Student: A phenylalanine on a loop marks this site on our target, the PRD/PTS system IIA 2 domain protein from Mycetocola reblochoni.

The target is: MAQLRQRLPRELFVPGFVAADRTEAIRSLGSLLIQHGIVDDGYVASAIERERLSSTLFAEGLAVPHAMGLTARRTALAVAVSPDGVRWGDDRARLVVFLAISPTDREQFQSLFDRLVELFADPTSLGRVVRSGTDYDAFLSQIEDLFDA

The starting minibinder is: MEEDLSEEQREEKEAYRKRREKNAKKLEKKVRKILKKYKPKSKREAIRIGARKLFEESVVTPDQIELNHKVILKVIR

Modelled complex:
Amino acid sequence: MAQLRQRLPRELFVPGFVAADRTEAIRSLGSLLIQHGIVDDGYVASAIERERLSSTLFAEGLAVPHAMGLTARRTALAVAVSPDGVRWGDDRARLVVFLAISPTDREQFQSLFDRLVELFADPTSLGRVVRSGTDYDAFLSQIEDLFDA
Amino acid sequence: MEEDLSEEQREEKEAYRKRREKNAKKLEKKVRKILKKYKPKSKREAIRIGARKLFEESVVTPDQIELNHKVILKVIR
Repeated sequence: MAQLRQRLPRELFVPGFVAADRTEAIRSLGSLLIQHGIVDDGYVASAIERERLSSTLFAEGLAVPHAMGLTARRTALAVAVSPDGVRWGDDRARLVVFLAISPTDREQFQSLFDRLVELFADPTSLGRVVRSGTDYDAFLSQIEDLFDA
Repeated sequence: MEEDLSEEQREEKEAYRKRREKNAKKLEKKVRKILKKYKPKSKREAIRIGARKLFEESVVTPDQIELNHKVILKVIR
């Protein structure tokens, strides 16, 4: 859990998120990552192109947009919680986790991502996290509770 | 977003889909062997073991991490 707080600082968490579709969502979270010096415009463009090739949506409503490569300046997550969902191809994403990955953090990132997928393989858990996603502290507390359950 | 694709973009998308499908079939066989060998006791443990063992076999890109997890989830459902 300490790694999650490190990789998802408060500045990169967006509650009550609204976007017309996955491209707008990726651009919006990508702009946030650019603003904080984590990625450049090329990383965001690569993530849009990657999503066009094949959807990053998991069946439970988690989308994990990411670039083709490991070119982030540092590893971080930008997270948007959208209770009504963002149109993601023919489906909807209620939780969007934009993955910024640098080459130096690969193994540590794998461990965090494994735990997140483990959590969201249960649609009840995703629903609880989305409902708690009205603010950063509630969001992290709910994830911590679900990991300890 | 798909409605505005050029012919070249459609061809690239289809080629990507075919490569991804072929890779997913190879991964499914690997995941089944891993889970048969390690016999995880829960879905949570299966995800953890499957993902870790696939990572140890190769340098993993974000795209590959995402595919690995989708294949693991398919096998264990």

Tutor: All structures and binding effects here are computed, with nothing measured. Each round is compared with the template, the best design so far. Replaced residues are the binder's, and their contact partners are the target's.

Student: Round one makes V60Y and E66D. Loop residue Val60 grazes Arg106 and Gln110, while Glu66, on helix 3, salt-bridges Arg50 and touches Phe58 and His66.

Tutor: The pair is expected to enhance affinity and becomes the template. Tyr60 only brushes Arg106. Asp66 keeps the bridge and meets His66 and Phe113. A shorter acid may fit better, though neither replacement is isolated.

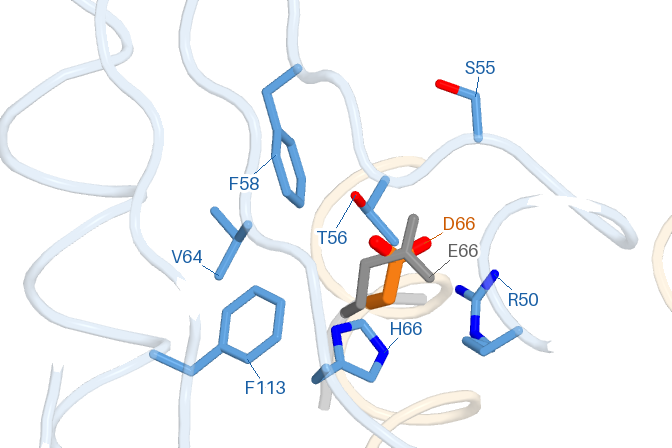
E66D is shown with the old side chain gray, the new orange, and target residues including Arg50 and His66 blue. Here and below, any dashes link polar atoms that lie close in one sampled model; the discussion ignores those that don't recur across predictions.

Student: What about E2K with Y16L? Loop residue Glu2 skims Arg87, and Tyr16, on helix 1, rests against Leu53 and Ser54.

Tutor: That scores far below the template, with no reliable placement on the target. Losing the broad aromatic ring may matter, but so may the charge reversal.

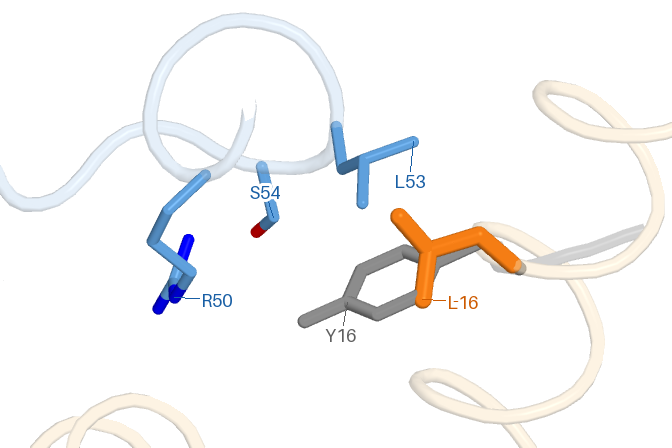
Y16L is overlaid on the template's pose beside target Leu53 and Ser54.

Student: H69N comes alone. His69, on helix 3, contacts Phe58, Phe113 and Val117 and hydrogen-bonds to Asp114.

Tutor: It scores above the template and is carried forward. Asn69 retains Phe58, Val117 and the Asp114 bond, while binder Tyr60 gains a backbone bond to Gln110. The smaller polar side chain probably lets the neighboring loop settle.

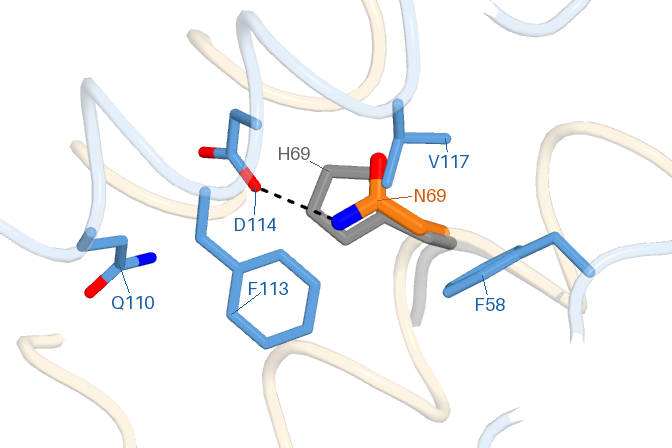
H69N appears among target Phe58, Asp114 and Val117.

Student: And F55S with I65V? Phe55, on helix 2, lies against Glu107 and Gln110, and Ile65, on helix 3, against Gln110 and Phe113.

Tutor: Together they are expected to enhance affinity, and both stay. Ser55 hardly reaches Gln110, while Val65 keeps both partners. The contacts don't explain the gain.

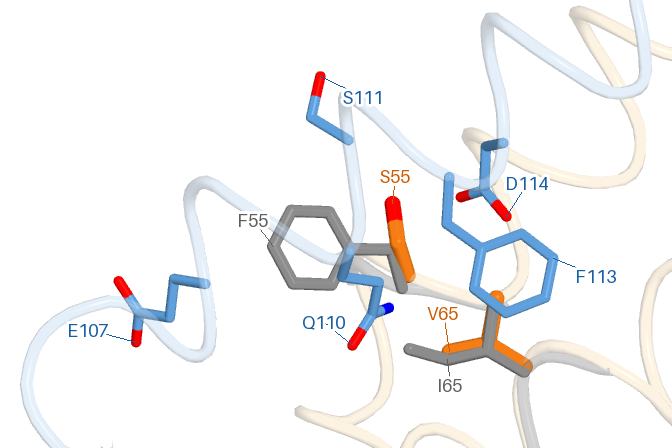
I65V and F55S face target Glu107, Gln110 and Phe113.

Student: Next come R44T and D63R. Arg44, on helix 2, salt-bridges Glu118 and bonds to Leu146's backbone. Asp63, on helix 3, pairs with Arg50.

Tutor: This is expected to reduce affinity greatly, and no convincing complex emerges. Both replacements remove a complementary charge, and Arg63 plausibly repels target Arg50.

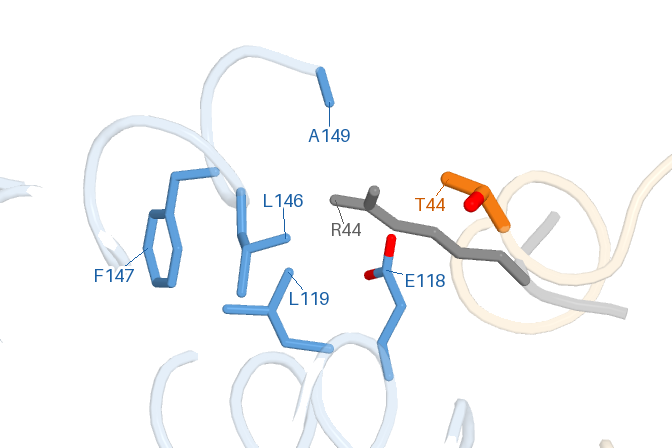
R44T is overlaid on the template's pose near target Glu118 and Leu146.

Student: How do R17Q and D66F fare? Arg17, on helix 1, has no steady partner, while Asp66 bridges to Arg50 and touches His66.

Tutor: They score far below the template. Gln17 bonds to Leu53's backbone, and Phe66 meets Thr56, Phe58, Val64 and His66. The added packing apparently cannot repay the lost salt bridge, though Gln17 may contribute.

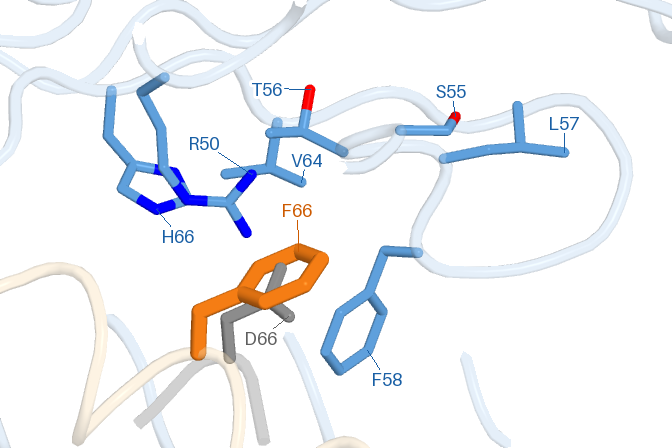
D66F sits among target Arg50, Phe58 and His66.

Student: Take R44E with L73Y. Arg44 pairs with Glu118, and Leu73, on helix 3, leans on Phe58.

Tutor: Expected affinity is sharply reduced, and the binding mode is uncertain. An acid facing target Glu118 could be repelled, and tyrosine could crowd Phe58.

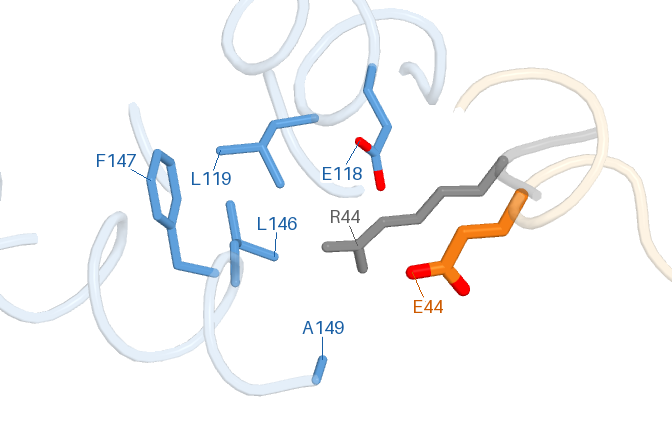
R44E is overlaid on the template's pose beside target Glu118 and Leu146.

Student: What of Y16E and N69I? Tyr16 covers Leu53 and Ser54, while Asn69 touches Phe58 and Val117 and bonds to Asp114.

Tutor: This round scores far below the template, without a dependable pose. An aromatic surface and a hydrogen-bonding amide vanish together, so either could be responsible.

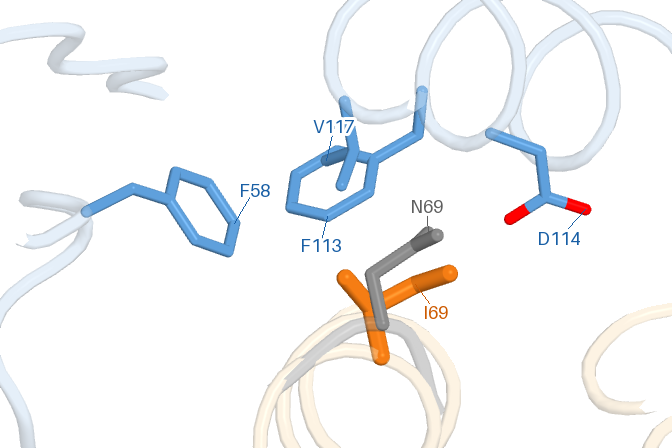
N69I is drawn with target Phe58, Asp114 and Val117.

Student: Then N69D with K70R? Asn69 bonds to Asp114, and its neighbor Lys70 touches Phe58 and bonds to the backbone of target Ser55.

Tutor: They are expected to reduce affinity markedly, leaving the binder's placement unresolved. I suspect repulsion between the new aspartate and target Asp114.

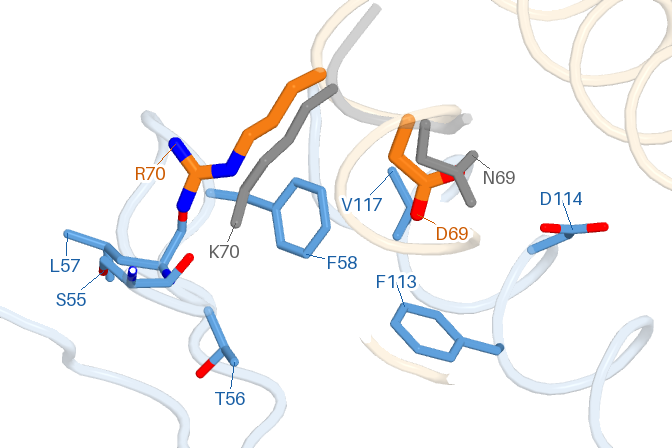
N69D and K70R are overlaid on the template's pose near target Ser55, Phe58 and Asp114.

Student: How about R44K alone, where arginine engages Glu118 and Leu146?

Tutor: It scores about level, so the template stands. Lys44 still lies against Glu118, without the salt bridge or backbone bond. Those links seem dispensable when a long, positive side chain remains.

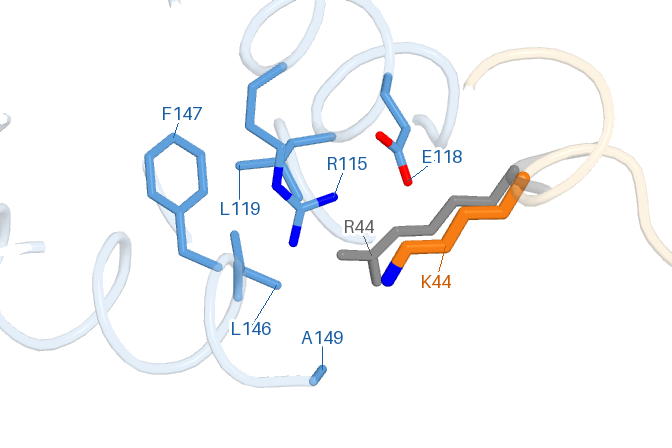
R44K appears beside target Arg115, Glu118 and Leu146.

Student: Now Y60A joins N69I. Tyr60 touches Gln110 and makes a backbone bond to it, and Asn69 bonds to Asp114.

Tutor: The variant scores far below the template. Ala60 merely grazes Phe109 and Gln110. Ile69 contacts Phe58, Phe113, Asp114 and Val117, but its side chain cannot hydrogen-bond. Losses at either position might explain it.

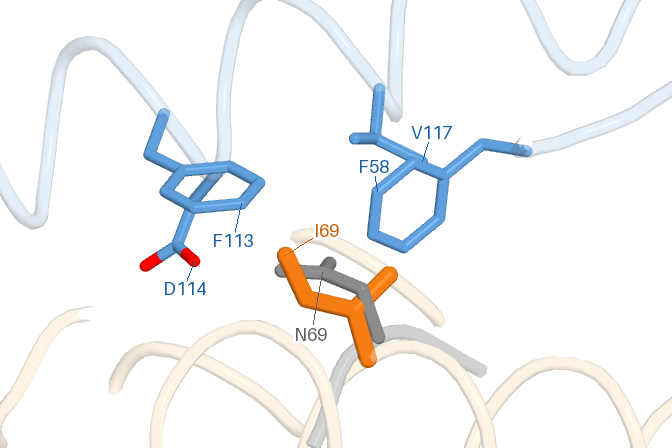
N69I faces target Phe58, Phe113 and Asp114.

Student: And N69L with K70R? Both old residues touch Phe58, with Asn69 bonding to Asp114 and Lys70 to target Ser55.

Tutor: Expected affinity is essentially unchanged, and the template stays. Leu69 meets Phe113, Asp114 and Val117, while Arg70 adds a bond to Leu57's backbone. So the Asp114 bond looks replaceable. Since K70R also accompanies N69D, that earlier drop points to the aspartate.

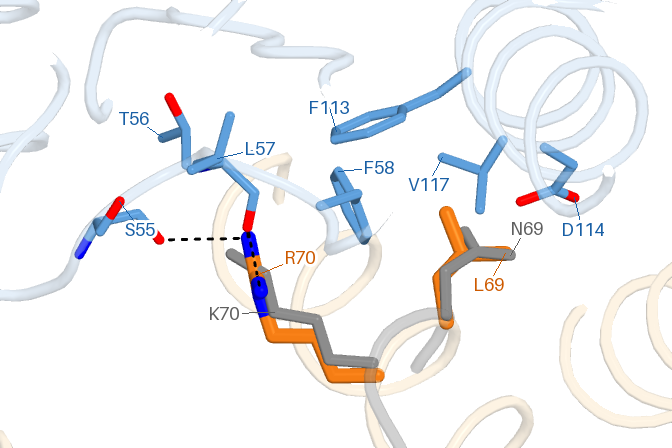
N69L and K70R lie near target Leu57, Phe58 and Asp114.

Student: What happens with T61Y and N69R? Loop residue Thr61 lacks a steady contact, while Asn69 sits against Phe58, Asp114 and Val117.

Tutor: A large reduction in affinity is expected. Tyr61 reaches Leu70, and Arg69 trades asparagine's contacts for a bond to Phe58's backbone. Arginine may be too long here, although tyrosine could share the blame.

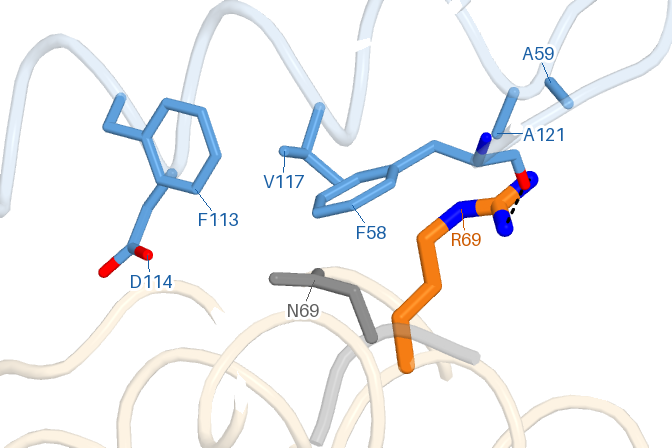
N69R is shown with target Phe58, Asp114 and Val117.

Student: Consider S58L and D63W. Binder Ser58, in the loop, brushes Gln110, and Asp63 salt-bridges Arg50.

Tutor: These score far below the template. Leu58 finds no stable partner, and Trp63 rests on Arg50 without balancing its charge, a likely cost.

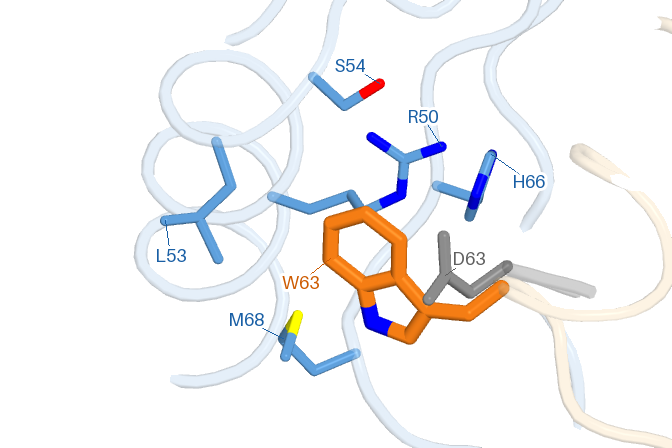
D63W appears near target Arg50, Leu53 and His66.

Student: What does N69F do by itself, given asparagine's contacts with Phe58, Asp114 and Val117?

Tutor: It is expected to reduce affinity substantially. Phe69 leaves Phe58 and lies against Asp114, Val117 and Glu118, and the binder shifts. The ring seems too bulky for the original arrangement.

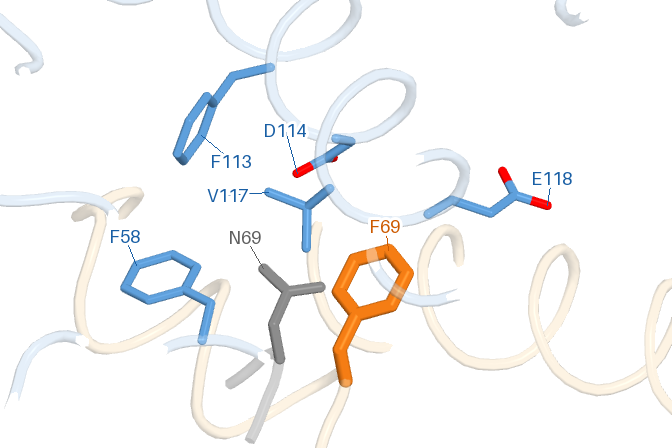
N69F sits beside target Asp114, Val117 and Glu118.

Student: And E12L with L73E? Glu12, on helix 1, is near the similarly charged Glu49, while Leu73 touches Phe58.

Tutor: The design scores far below the template and has no trustworthy pose. Any relief of repulsion may be outweighed by putting a charge against the target's hydrophobic Phe58.

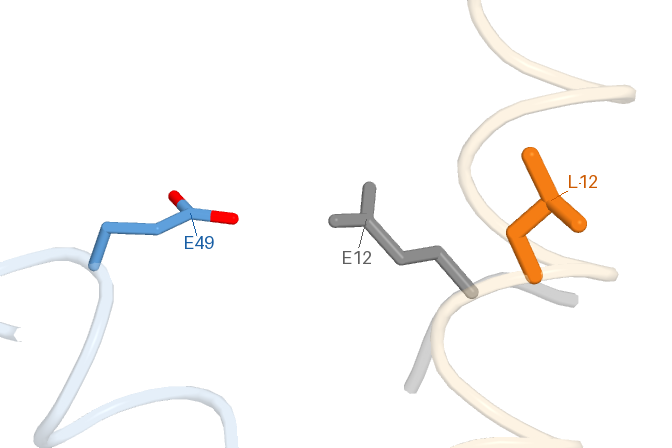
E12L is overlaid on the template's pose beside target Glu49.

Student: Next are R48H and D66Q. Arg48, on helix 2, salt-bridges Glu118, as Asp66 does Arg50.

Tutor: Predicted affinity is much reduced. The binder moves, with His48 hydrogen-bonding to Glu118 and Gln66 to the backbone of target Ser55 and Leu57. These bonds appear to be poor substitutes for charge pairing.

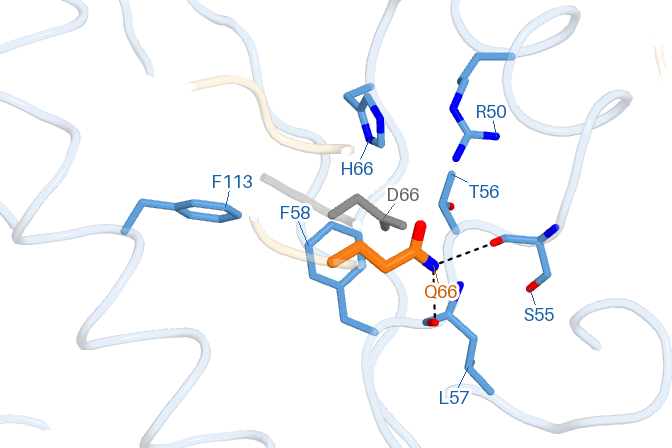
D66Q is drawn among target Arg50, Ser55 and Leu57.

Student: What about S55H and P62W? Binder Ser55 skims Gln110, and Pro62, starting helix 3, nestles against His66, Leu70 and Ile101.

Tutor: They score below the template. His55 bonds to Gln110, while Trp62 turns to Arg50, Leu53 and Met68, with a backbone bond to His66. Losing proline's compact fit may outweigh those gains.

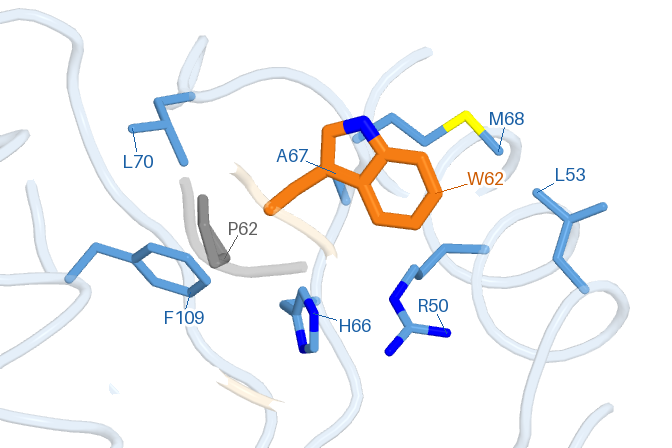
P62W appears with target Arg50, His66 and Met68.

Student: Which design comes out best overall?

Tutor: The one carrying F55S, V60Y, I65V, E66D and H69N, which scores far above the start and has a confidently predicted interface.

Its sequence is: MEEDLSEEQREEKEAYRKRREKNAKKLEKKVRKILKKYKPKSKREAIRIGARKLSEESVYTPDQVDLNNKVILKVIR

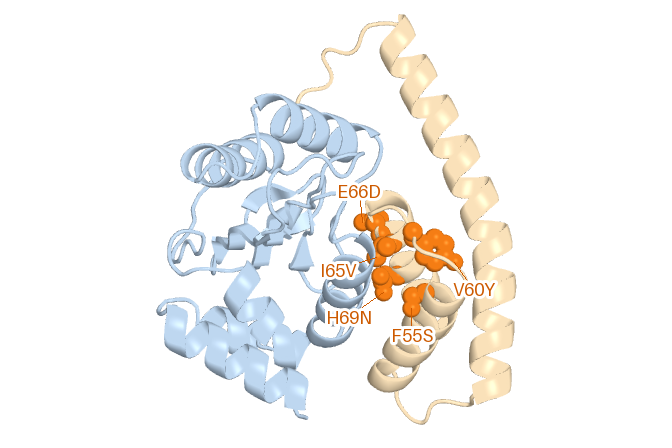
The whole final complex shows the target pale blue and the binder pale orange, with changed side chains as orange spheres.

Student: So what does this target want from a binder?

Tutor: The predictions favor complementary charges around a close-fitting helix 3. That means aspartates at binder positions 63 and 66 for target Arg50, and long, positive side chains at 44 and 48 for target Glu118. Binder Pro62, Val65 and Leu73 supply nonpolar packing, Lys70 reaches the target's Phe58 loop, Tyr16 covers Leu53, and Tyr60 meets Gln110. Much of this rests on paired replacements, so individual credit is tentative.

The clearest preference is at binder position 69, where compact, neutral asparagine does well and leucine is tolerated alongside Arg70. The predictions argue against an acid or a bulky side chain there, against acids facing target Glu118 or replacing binder Leu73, and against trading the acids that pair with target Arg50 for aromatic rings.